# Antibody Fv variants against a Chloroflexota anti-sigma factor antagonist

Target, an anti-sigma factor antagonist from Chloroflexota: MAESIVNIEVEDLKRVELVKVNGRIDSSNAAEFDNVLKEVVGRKHNVVLEMSGVDYISSAGLRAMIALLRECKKHKGNVRLANPSERVVEVLALAGLDSLFDVYDSEAAAVGSF

Starting Fv, with VH and VL each numbered sequentially: VH: QVQLQESGPGLVKPSETLSLTCTVSGFSMDLYDVHWVRQAPGKGLEWLGVILDVEFPIYNTPFTSRLTISVDTSKNQFSLKLSSVTAADTAVYYCARVNHDALGHWGQGTLVTVSS VL: EIVLTQSPDFQSVTPKEKVTITCRASQSGNLPFHWYQQKPDQSPKLLIKHTSTLASGIPSRFSGSGSGTDFTLTINSLEAEDAATYYCQQQYAVRLTFGQGTKLEIK

Folding the sequences together gives this model.
């Protein structure tokens, strides 16, 4: 099986946590993705996921995003998506999750929404 | 050791609701998806759905109006209800756990017959 | 919506022969793709994951290959115990799709 590679970068900004994700989020790395999101939500409850480099997301990755949103909403925060690909948007829609996440066409717009 | 076991009635009358449980052990229900799949006699495998979270069941399109999938973590159980059944719903029903994006662990299956 | 079409639907085979089963997906996208084996009166069993990786305990006479929309399961030197129905499966997002199945019987 080909190795799945994901790169996750976190910037702790003044009002938000910015999480930049690149690669494929699949079962081989979904636990790492989830762990990063749990650390992020421990610092702030306004989170931007910059997803321009994400070309696939599995059900395990979607579960991690749902868990993040739930925790943010519990503390009156939210999760915004920046630059998701057409495939990622379609995956969200097929999973019935498209109404839960506001989508922005730039990182700056998503961060500025807070 | 990962185990999945389906249980429920063997016979259901037409128009009634088919109700099944899948009891699991040996893994965290928080970390692994469990899917429902059925197989009519002499036919192929048909995916029914999965539950990502207590609030996020996802169903195969033909079943969206009749299917309910739920989870009870305190009982280590996934549940399936299929309403308004007909003879076409006669099948062996399986629960299966994902392992590395594939259905690596399957229950034994339980036959449900829909008959008057 | 992904549709998986297997060929052939049925094949009568002789032990020690090489057997090839194909599966064509209606769309491409580097999506997870797997093969399952189901013997009579048994649950399906994962045979090959991610196109070409044998599942634990599967004999080396089984192999898988493919990319894009065309995938192949090969049984090199068939054994009598390999009489079964074989299903391909692909995942798109959370949705699973199975092929219609290929039944192998021993002559």
């Amino acid at each position: 099986m080909a190795e799945s590679i994901v790169n996750i970068e976190v910037e702790d900004l003044k009002r938000v946590e910015l999480v930049k994700v690149n690669g494929r989020i699949d079962s081989s790395n979904a636990a790492e993705f989830d762990n990063v999101l749990k650390e992020v939500v421990g610092r702030k409850h306004n989170v931007v996921l910059e997803m321009s480099g994400v070309d696939y997301i599995s059900s395990a990755g979607l579960r991690a995003m749902i868990a993040l949103l739930r925790e943010c909403k519990k503390h009156k925060g939210n999760v915004r998506l920046a630059n998701p690909s057409e495939r990622v948007v379609e995956v969200l829609a097929l999973a019935g999750l498209d109404s839960l996440f506001d989508v922005y066409d730039s990182e700056a717009a998503a961060v500025g929404s807070f | 050791q990962v185990q999945l076991q389906e249980s429920g009635p063997g016979l259901v009358k037409p128009s009634e609701t088919l109700s099944l449980t899948c009891t699991v052990s040996g893994f965290s229900m928080d970390l692994y998806d469990v899917h429902w799949v059925r197989q009519a006699p002499g036919k192929g495998l048909e995916w029914l759905g999965v539950i990502l979270d207590v609030e996020f069941p996802i169903y195969n399109t033909p079943f969206t109006s009749r299917l309910t999938i739920s989870v009870d973590t305190s009982k280590n159980q996934f549940s399936l209800k299929l309403s308004s059944v007909t003879a076409a719903d006669t099948a062996v029903y399986y629960c299966a756990r994902v392992n590395h994006d594939a259905l690596g662990h399957w229950g034994q299956g339980t036959l449900v017959t829909v008959s008057s | 919506e992904i549709v998986l079409t297997q060929s052939p639907d049925f094949q009568s085979v002789t032990p020690k022969e090489k057997v090839t089963i194909t599966c064509r997906a209606s769309q491409s996208g580097n999506l997870p793709f797997h093969w399952y084996q189901q013997k009579p009166d048994q649950s399906p069993k994962l045979l090959i994951k991610h196109t070409s990786t044998l599942a634990s305990g599967i004999p080396s006479r089984f192999s898988g290959s493919g990319s894009g929309t065309d995938f192949t399961l090969t049984i090199n030197s068939l054994e009598a115990e390999d009489a079964a129905t074989y299903y391909c499966q692909q995942q798109y997002a959370v949705r699973l799709t199975f092929g219609q199945g290929t039944k192998l019987e021993i002559k």

All structures and outcomes here are computed predictions, and none has been tested in the laboratory.

## VH Tyr32 to Phe

Mutating VH Tyr32 to Phe is predicted to weaken binding relative to the starting design, which remains the parent. The tyrosine, in CDR-H1, only grazes target Arg63, yet without its hydroxyl the Fv cannot be placed reliably on the target. So marginal a contact does not explain the loss.

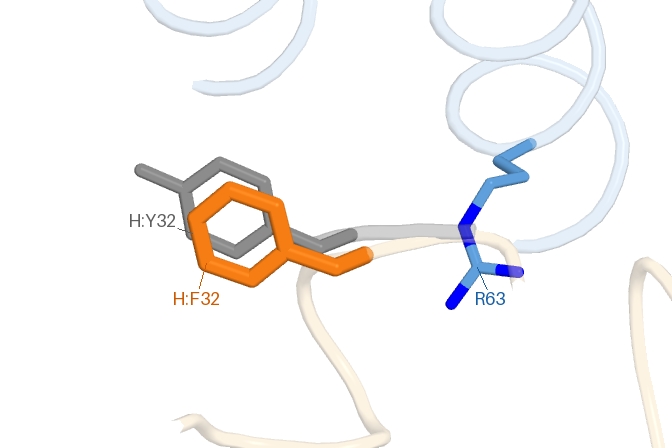
VH Tyr32 to Phe beside target Arg63, with the old side chain in gray, the new one in orange and the target in blue. Dashes in these pictures mark polar contacts in a single prediction; the text counts only contacts that most of the models share.

## VH Glu55 to Asn

Changing VH Glu55 to Asn is predicted to be neutral, and the parent is kept. The CDR-H2 glutamate forms a salt bridge with target Arg70, whereas asparagine finds no lasting partner. The bridge may be dispensable because VH Asp53 also pairs with that arginine.

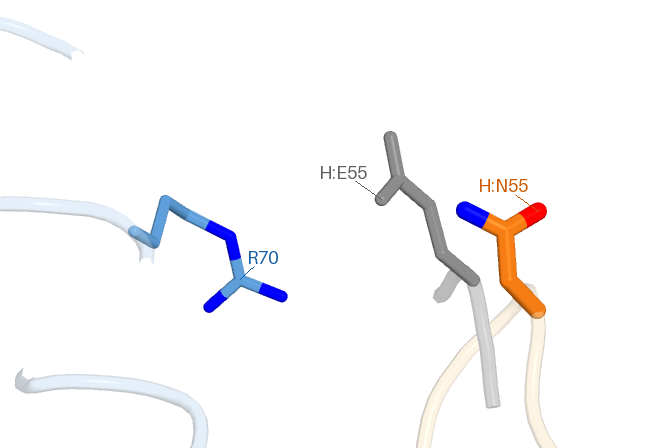
VH Glu55 to Asn, shown with target Arg70.

## VH Leu52 to Gly

With VH Leu52 mutated to Gly, the modelled interaction gets weaker. This CDR-H2 leucine rests against Ser59, Leu62, Arg63 and Ile66 on a target helix. The design has no dependable binding geometry, plausibly because glycine removes that packing and makes the loop more flexible. Leucine stays.

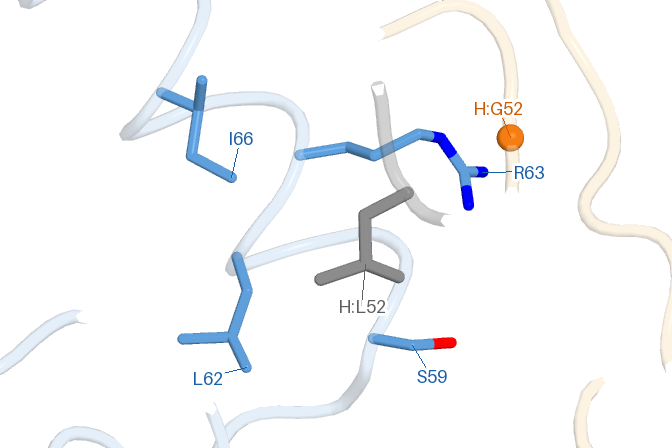
VH Leu52 to Gly, superimposed on the parent's pose, with target Ser59, Leu62, Arg63 and Ile66.

## VL Tyr92 to Arg

The mutation of VL Tyr92 to Arg is predicted to be deleterious and is dropped. In CDR-L3, the tyrosine hydrogen-bonds to target Glu90 and lies against both that residue and target Leu94. Arginine could in principle pair with the glutamate, but no reliable complex emerges. A complementary charge seems a poor substitute for the ring on this partly hydrophobic surface.

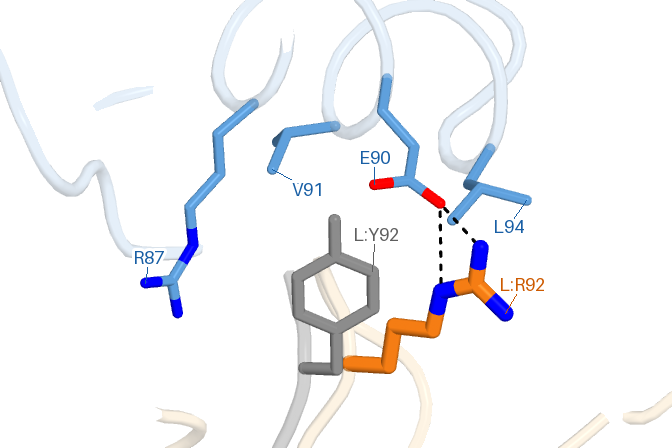
VL Tyr92 to Arg, with target Arg87, Glu90, Val91 and Leu94.

## VL Tyr92 to His and VL Val94 to Tyr

Together, VL Tyr92 to His and VL Val94 to Tyr are predicted to weaken binding, so neither is kept. In the parent, the tyrosine engages target Glu90 and Leu94, and the valine meets target Ser59. The new arrangement is too uncertain to assign contacts. A smaller ring at VL 92 or crowding at VL 94 could be responsible, but this design cannot separate them.

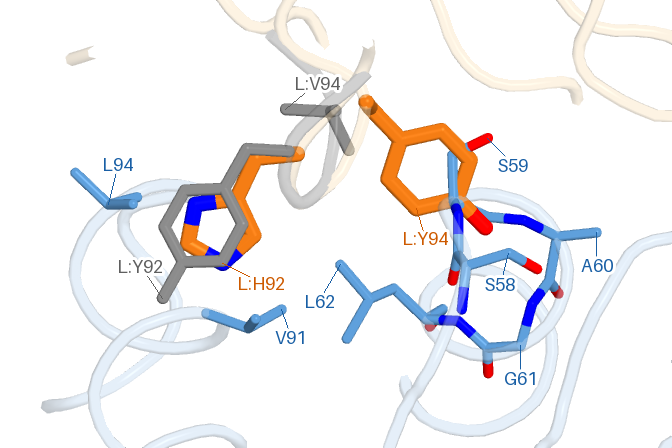
VL Tyr92 to His and VL Val94 to Tyr, overlaid on the parent's pose, with target residues including Ser59, Leu62, Val91 and Leu94.

## VH Leu52 to Val

The modelled interaction gets weaker on changing VH Leu52 to Val, and the parent stands. Valine is still hydrophobic, but it is shorter and branches closer to the backbone. The Fv's placement becomes uncertain, suggesting that contact with target Leu62 and Ile66 depends on leucine's reach and shape.

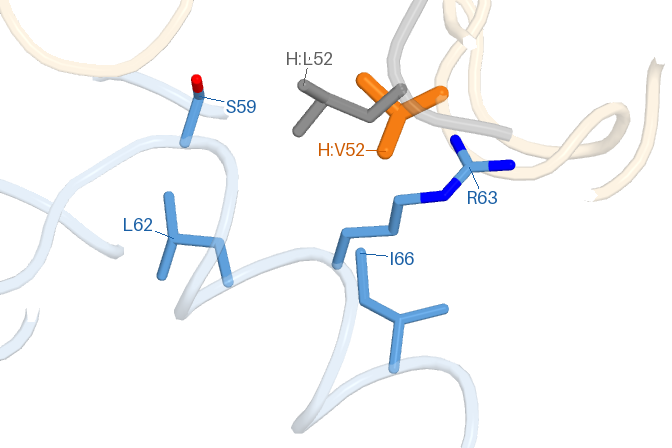
VH Leu52 to Val, with target Ser59, Leu62, Arg63 and Ile66.

## VH Leu52 to His

Mutating VH Leu52 to His is predicted to be deleterious as well. A flat, polar ring replaces the aliphatic group against the target helix, and again no trustworthy pose results. Taken with glycine and valine, this suggests a site that selects for both shape and nonpolar character. Leucine is retained.

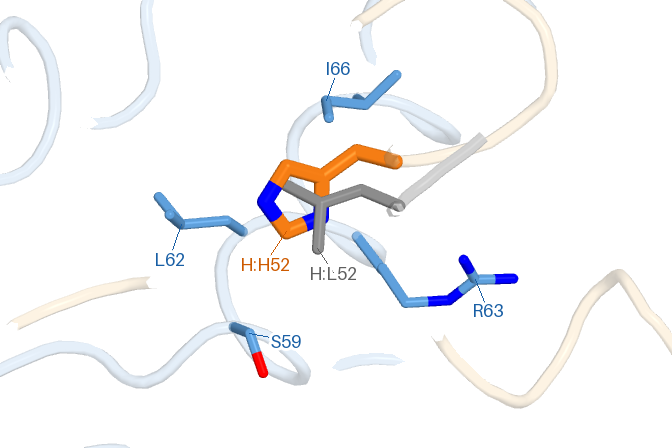
VH Leu52 to His, with target Ser59, Leu62, Arg63 and Ile66.

## VH Leu31 to Asp

Changing VH Leu31 to Asp is predicted to strengthen binding, and this design becomes the parent. The CDR-H1 leucine merely brushes target Arg63, while the aspartate residue forms a backbone hydrogen bond with it. VH Asp53 also gains packing and a salt bridge with the same arginine. The benefit probably comes from surrounding this positive side chain with better-arranged acidic partners.

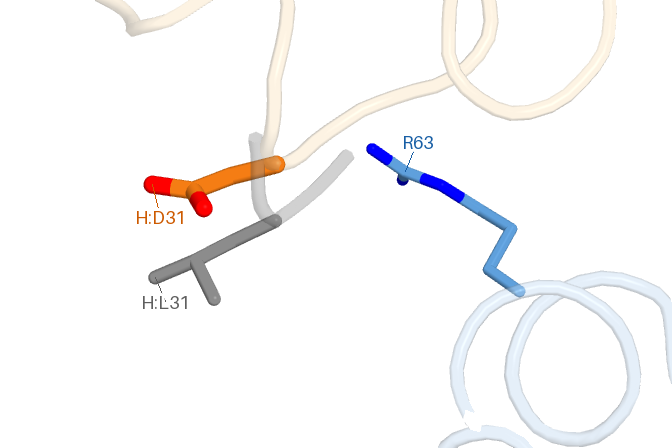
VH Leu31 to Asp, shown with target Arg63.

## VL Asn30 to Leu

With VL Asn30 mutated to Leu, predicted binding is about the same, so asparagine stays. This CDR-L1 position keeps its backbone hydrogen bond to target Arg24, and leucine adds packing against that residue. Elsewhere, VL Tyr92 gains contact with target Tyr56, and VH Asp101 no longer sits near the like charge of target Asp26. However, VH Asp33 loses its hydrogen bond to target Ser59, and these shifts may cancel.

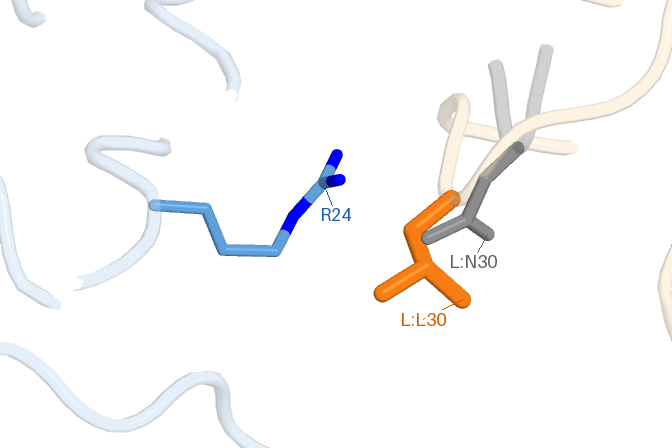
VL Asn30 to Leu, shown with target Arg24.

## VH Ile58 to Ala and VH Ala102 to Asp

The combination of VH Ile58 to Ala and VH Ala102 to Asp is predicted to be beneficial, and both pass into the new parent. In CDR-H2, isoleucine lies against target Ala95, whereas alanine only skims target Leu94. VH 102, in CDR-H3, makes no persistent target contact before or after.

VH Asp101 is relieved of its closeness to target Asp26, and VL Val94 loses contact with target Ser59. Reduced repulsion might help, but the same relief accompanies the neutral VL Asn30 to Leu. The contacts offer no clear explanation, and neither mutation can be credited alone.

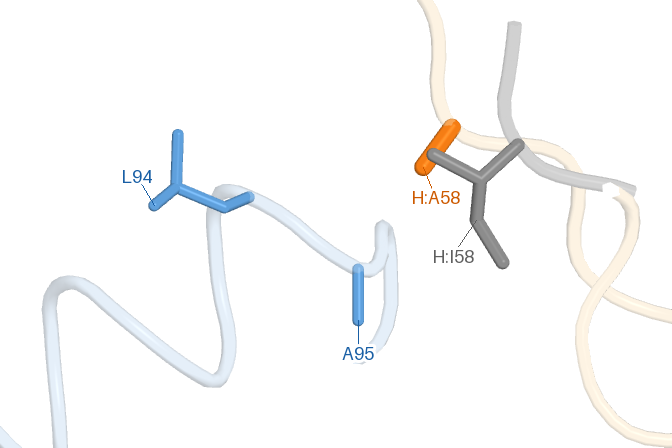
VH Ile58 to Ala, with target Leu94 and Ala95.

## VH Asp53 to Glu and VL Tyr92 to Trp

Pairing VH Asp53 to Glu with VL Tyr92 to Trp makes the modelled interaction weaker, and both are set aside. Glutamate preserves the salt bridges to target Arg63 and Arg70 and adds contact with target Ile66. Tryptophan still meets target Arg87, Glu90 and Val91, but lacks tyrosine's hydrogen bond to Glu90 and its packing against Leu94. VL Val94 also parts from target Ala95. The losses cluster around CDR-L3, although the glutamate may contribute too.

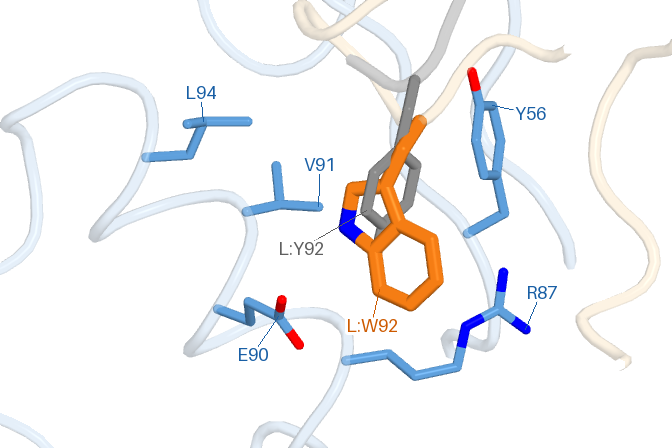
VL Tyr92 to Trp, with target Tyr56, Arg87, Glu90, Val91 and Leu94.

## VH Asp33 to Gln

The mutation of VH Asp33 to Gln is predicted to be neutral and is not carried forward. This CDR-H1 position trades its salt bridge with target Arg63 for packing against it and a hydrogen bond to target Ser59. VH Leu52 gains contacts with both residues and VL Val94 reaches target Leu94, while VH Asp53 loses its packing against target Arg63. The new contacts appear to compensate for the missing charge.

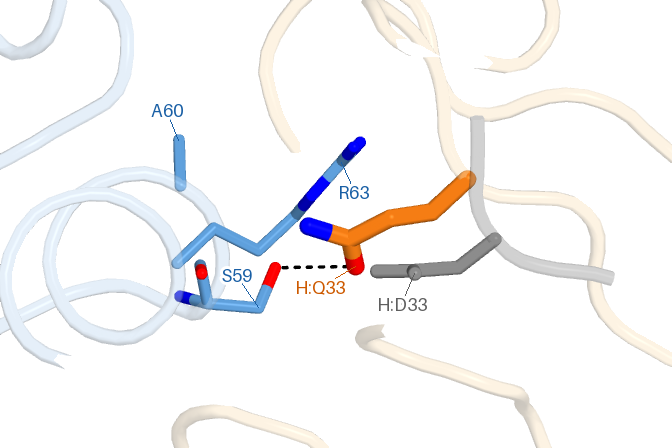
VH Asp33 to Gln, with target Ser59, Ala60 and Arg63.

## VH Asp33 to Tyr and VL Ala93 to Glu

Combining VH Asp33 to Tyr with VL Ala93 to Glu is predicted to weaken binding greatly, and the parent is kept. The aspartate pairs with target Arg63, while the CDR-L3 alanine sits against target Val91 and makes a backbone hydrogen bond to target Tyr56. The design yields no credible binding mode. Tyrosine may be too bulky, or glutamate may force a charge against a nonpolar surface, but neither effect is isolated.

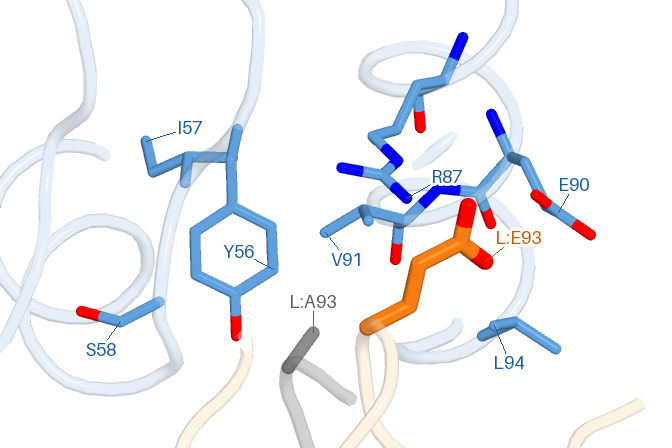
VL Ala93 to Glu, placed on the parent's pose, with target residues including Tyr56, Glu90 and Val91.

## VL Ser28 to Arg

Changing VL Ser28 to Arg leaves the modelled interaction essentially unchanged, so serine remains. Both residues make only glancing contact with target Arg87. This CDR-L1 position is probably too peripheral for the added size and charge to matter.

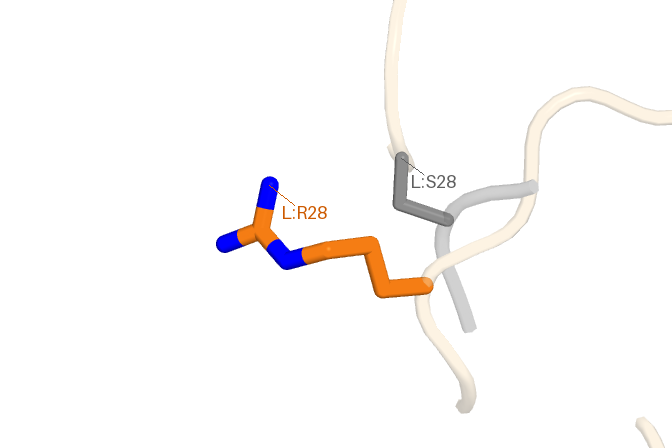
VL Ser28 to Arg, with no target residue near enough to be drawn.

## VH Val98 to Asp

Mutating VH Val98 to Asp is predicted to strengthen binding, and the mutation is kept. The CDR-H3 valine has no consistent target contact, and aspartate only just reaches target Ser59. That hardly explains the gain, which may instead reflect loop shape or longer-range attraction to the target's arginines.

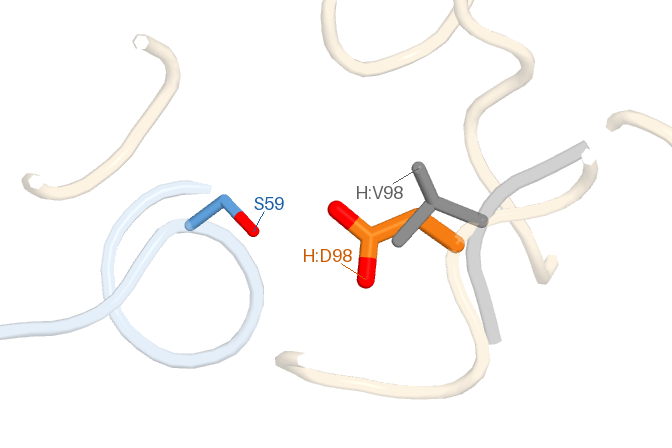
VH Val98 to Asp, shown with target Ser59.

## The resulting Fv and the target's preferences

The best design of the series carries VH Leu31 to Asp, Ile58 to Ala, Val98 to Asp and Ala102 to Asp, with VL unchanged. Its predicted binding is far better than that of the starting design, and its interface is modelled with confidence.

Its sequence: VH: QVQLQESGPGLVKPSETLSLTCTVSGFSMDDYDVHWVRQAPGKGLEWLGVILDVEFPAYNTPFTSRLTISVDTSKNQFSLKLSSVTAADTAVYYCARDNHDDLGHWGQGTLVTVSS VL: EIVLTQSPDFQSVTPKEKVTITCRASQSGNLPFHWYQQKPDQSPKLLIKHTSTLASGIPSRFSGSGSGTDFTLTINSLEAEDAATYYCQQQYAVRLTFGQGTKLEIK

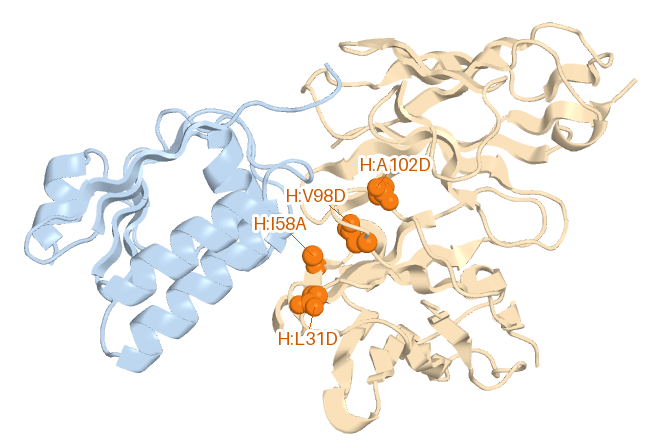
The whole final complex, with the target in pale blue, the Fv in pale orange and side chains that differ from the start as orange spheres.

The predictions favor an acidic VH surface around a well-fitted hydrophobic center. VH Asp31, Asp33, Asp53 and Glu55 gather around target Arg63 and Arg70, although Gln at VH 33 or Asn at VH 55 is tolerated. VH Leu52 fits against target Leu62 and Ile66, and VH Phe56, which is never varied, covers target Ile66, Leu97 and Leu100. Tyr at VH 32, Asp at VH 98 and the pairing of VH Ala58 with Asp102 are also favored, despite little direct contact.

In VL, the models favor Tyr92, whose ring lies along the target helix bearing Val91 and Leu94 while it hydrogen-bonds to target Glu90. The small VL Ala93 fits beside target Val91, and backbone hydrogen bonds link VL Gly29, Asn30 and Ala93 to target Arg87, Arg24 and Tyr56, respectively.

The predictions argue against shortening VH Leu52 or making it polar, against replacing VL Tyr92, and against combining a bulky ring at VH 33 with an acid at VL 93.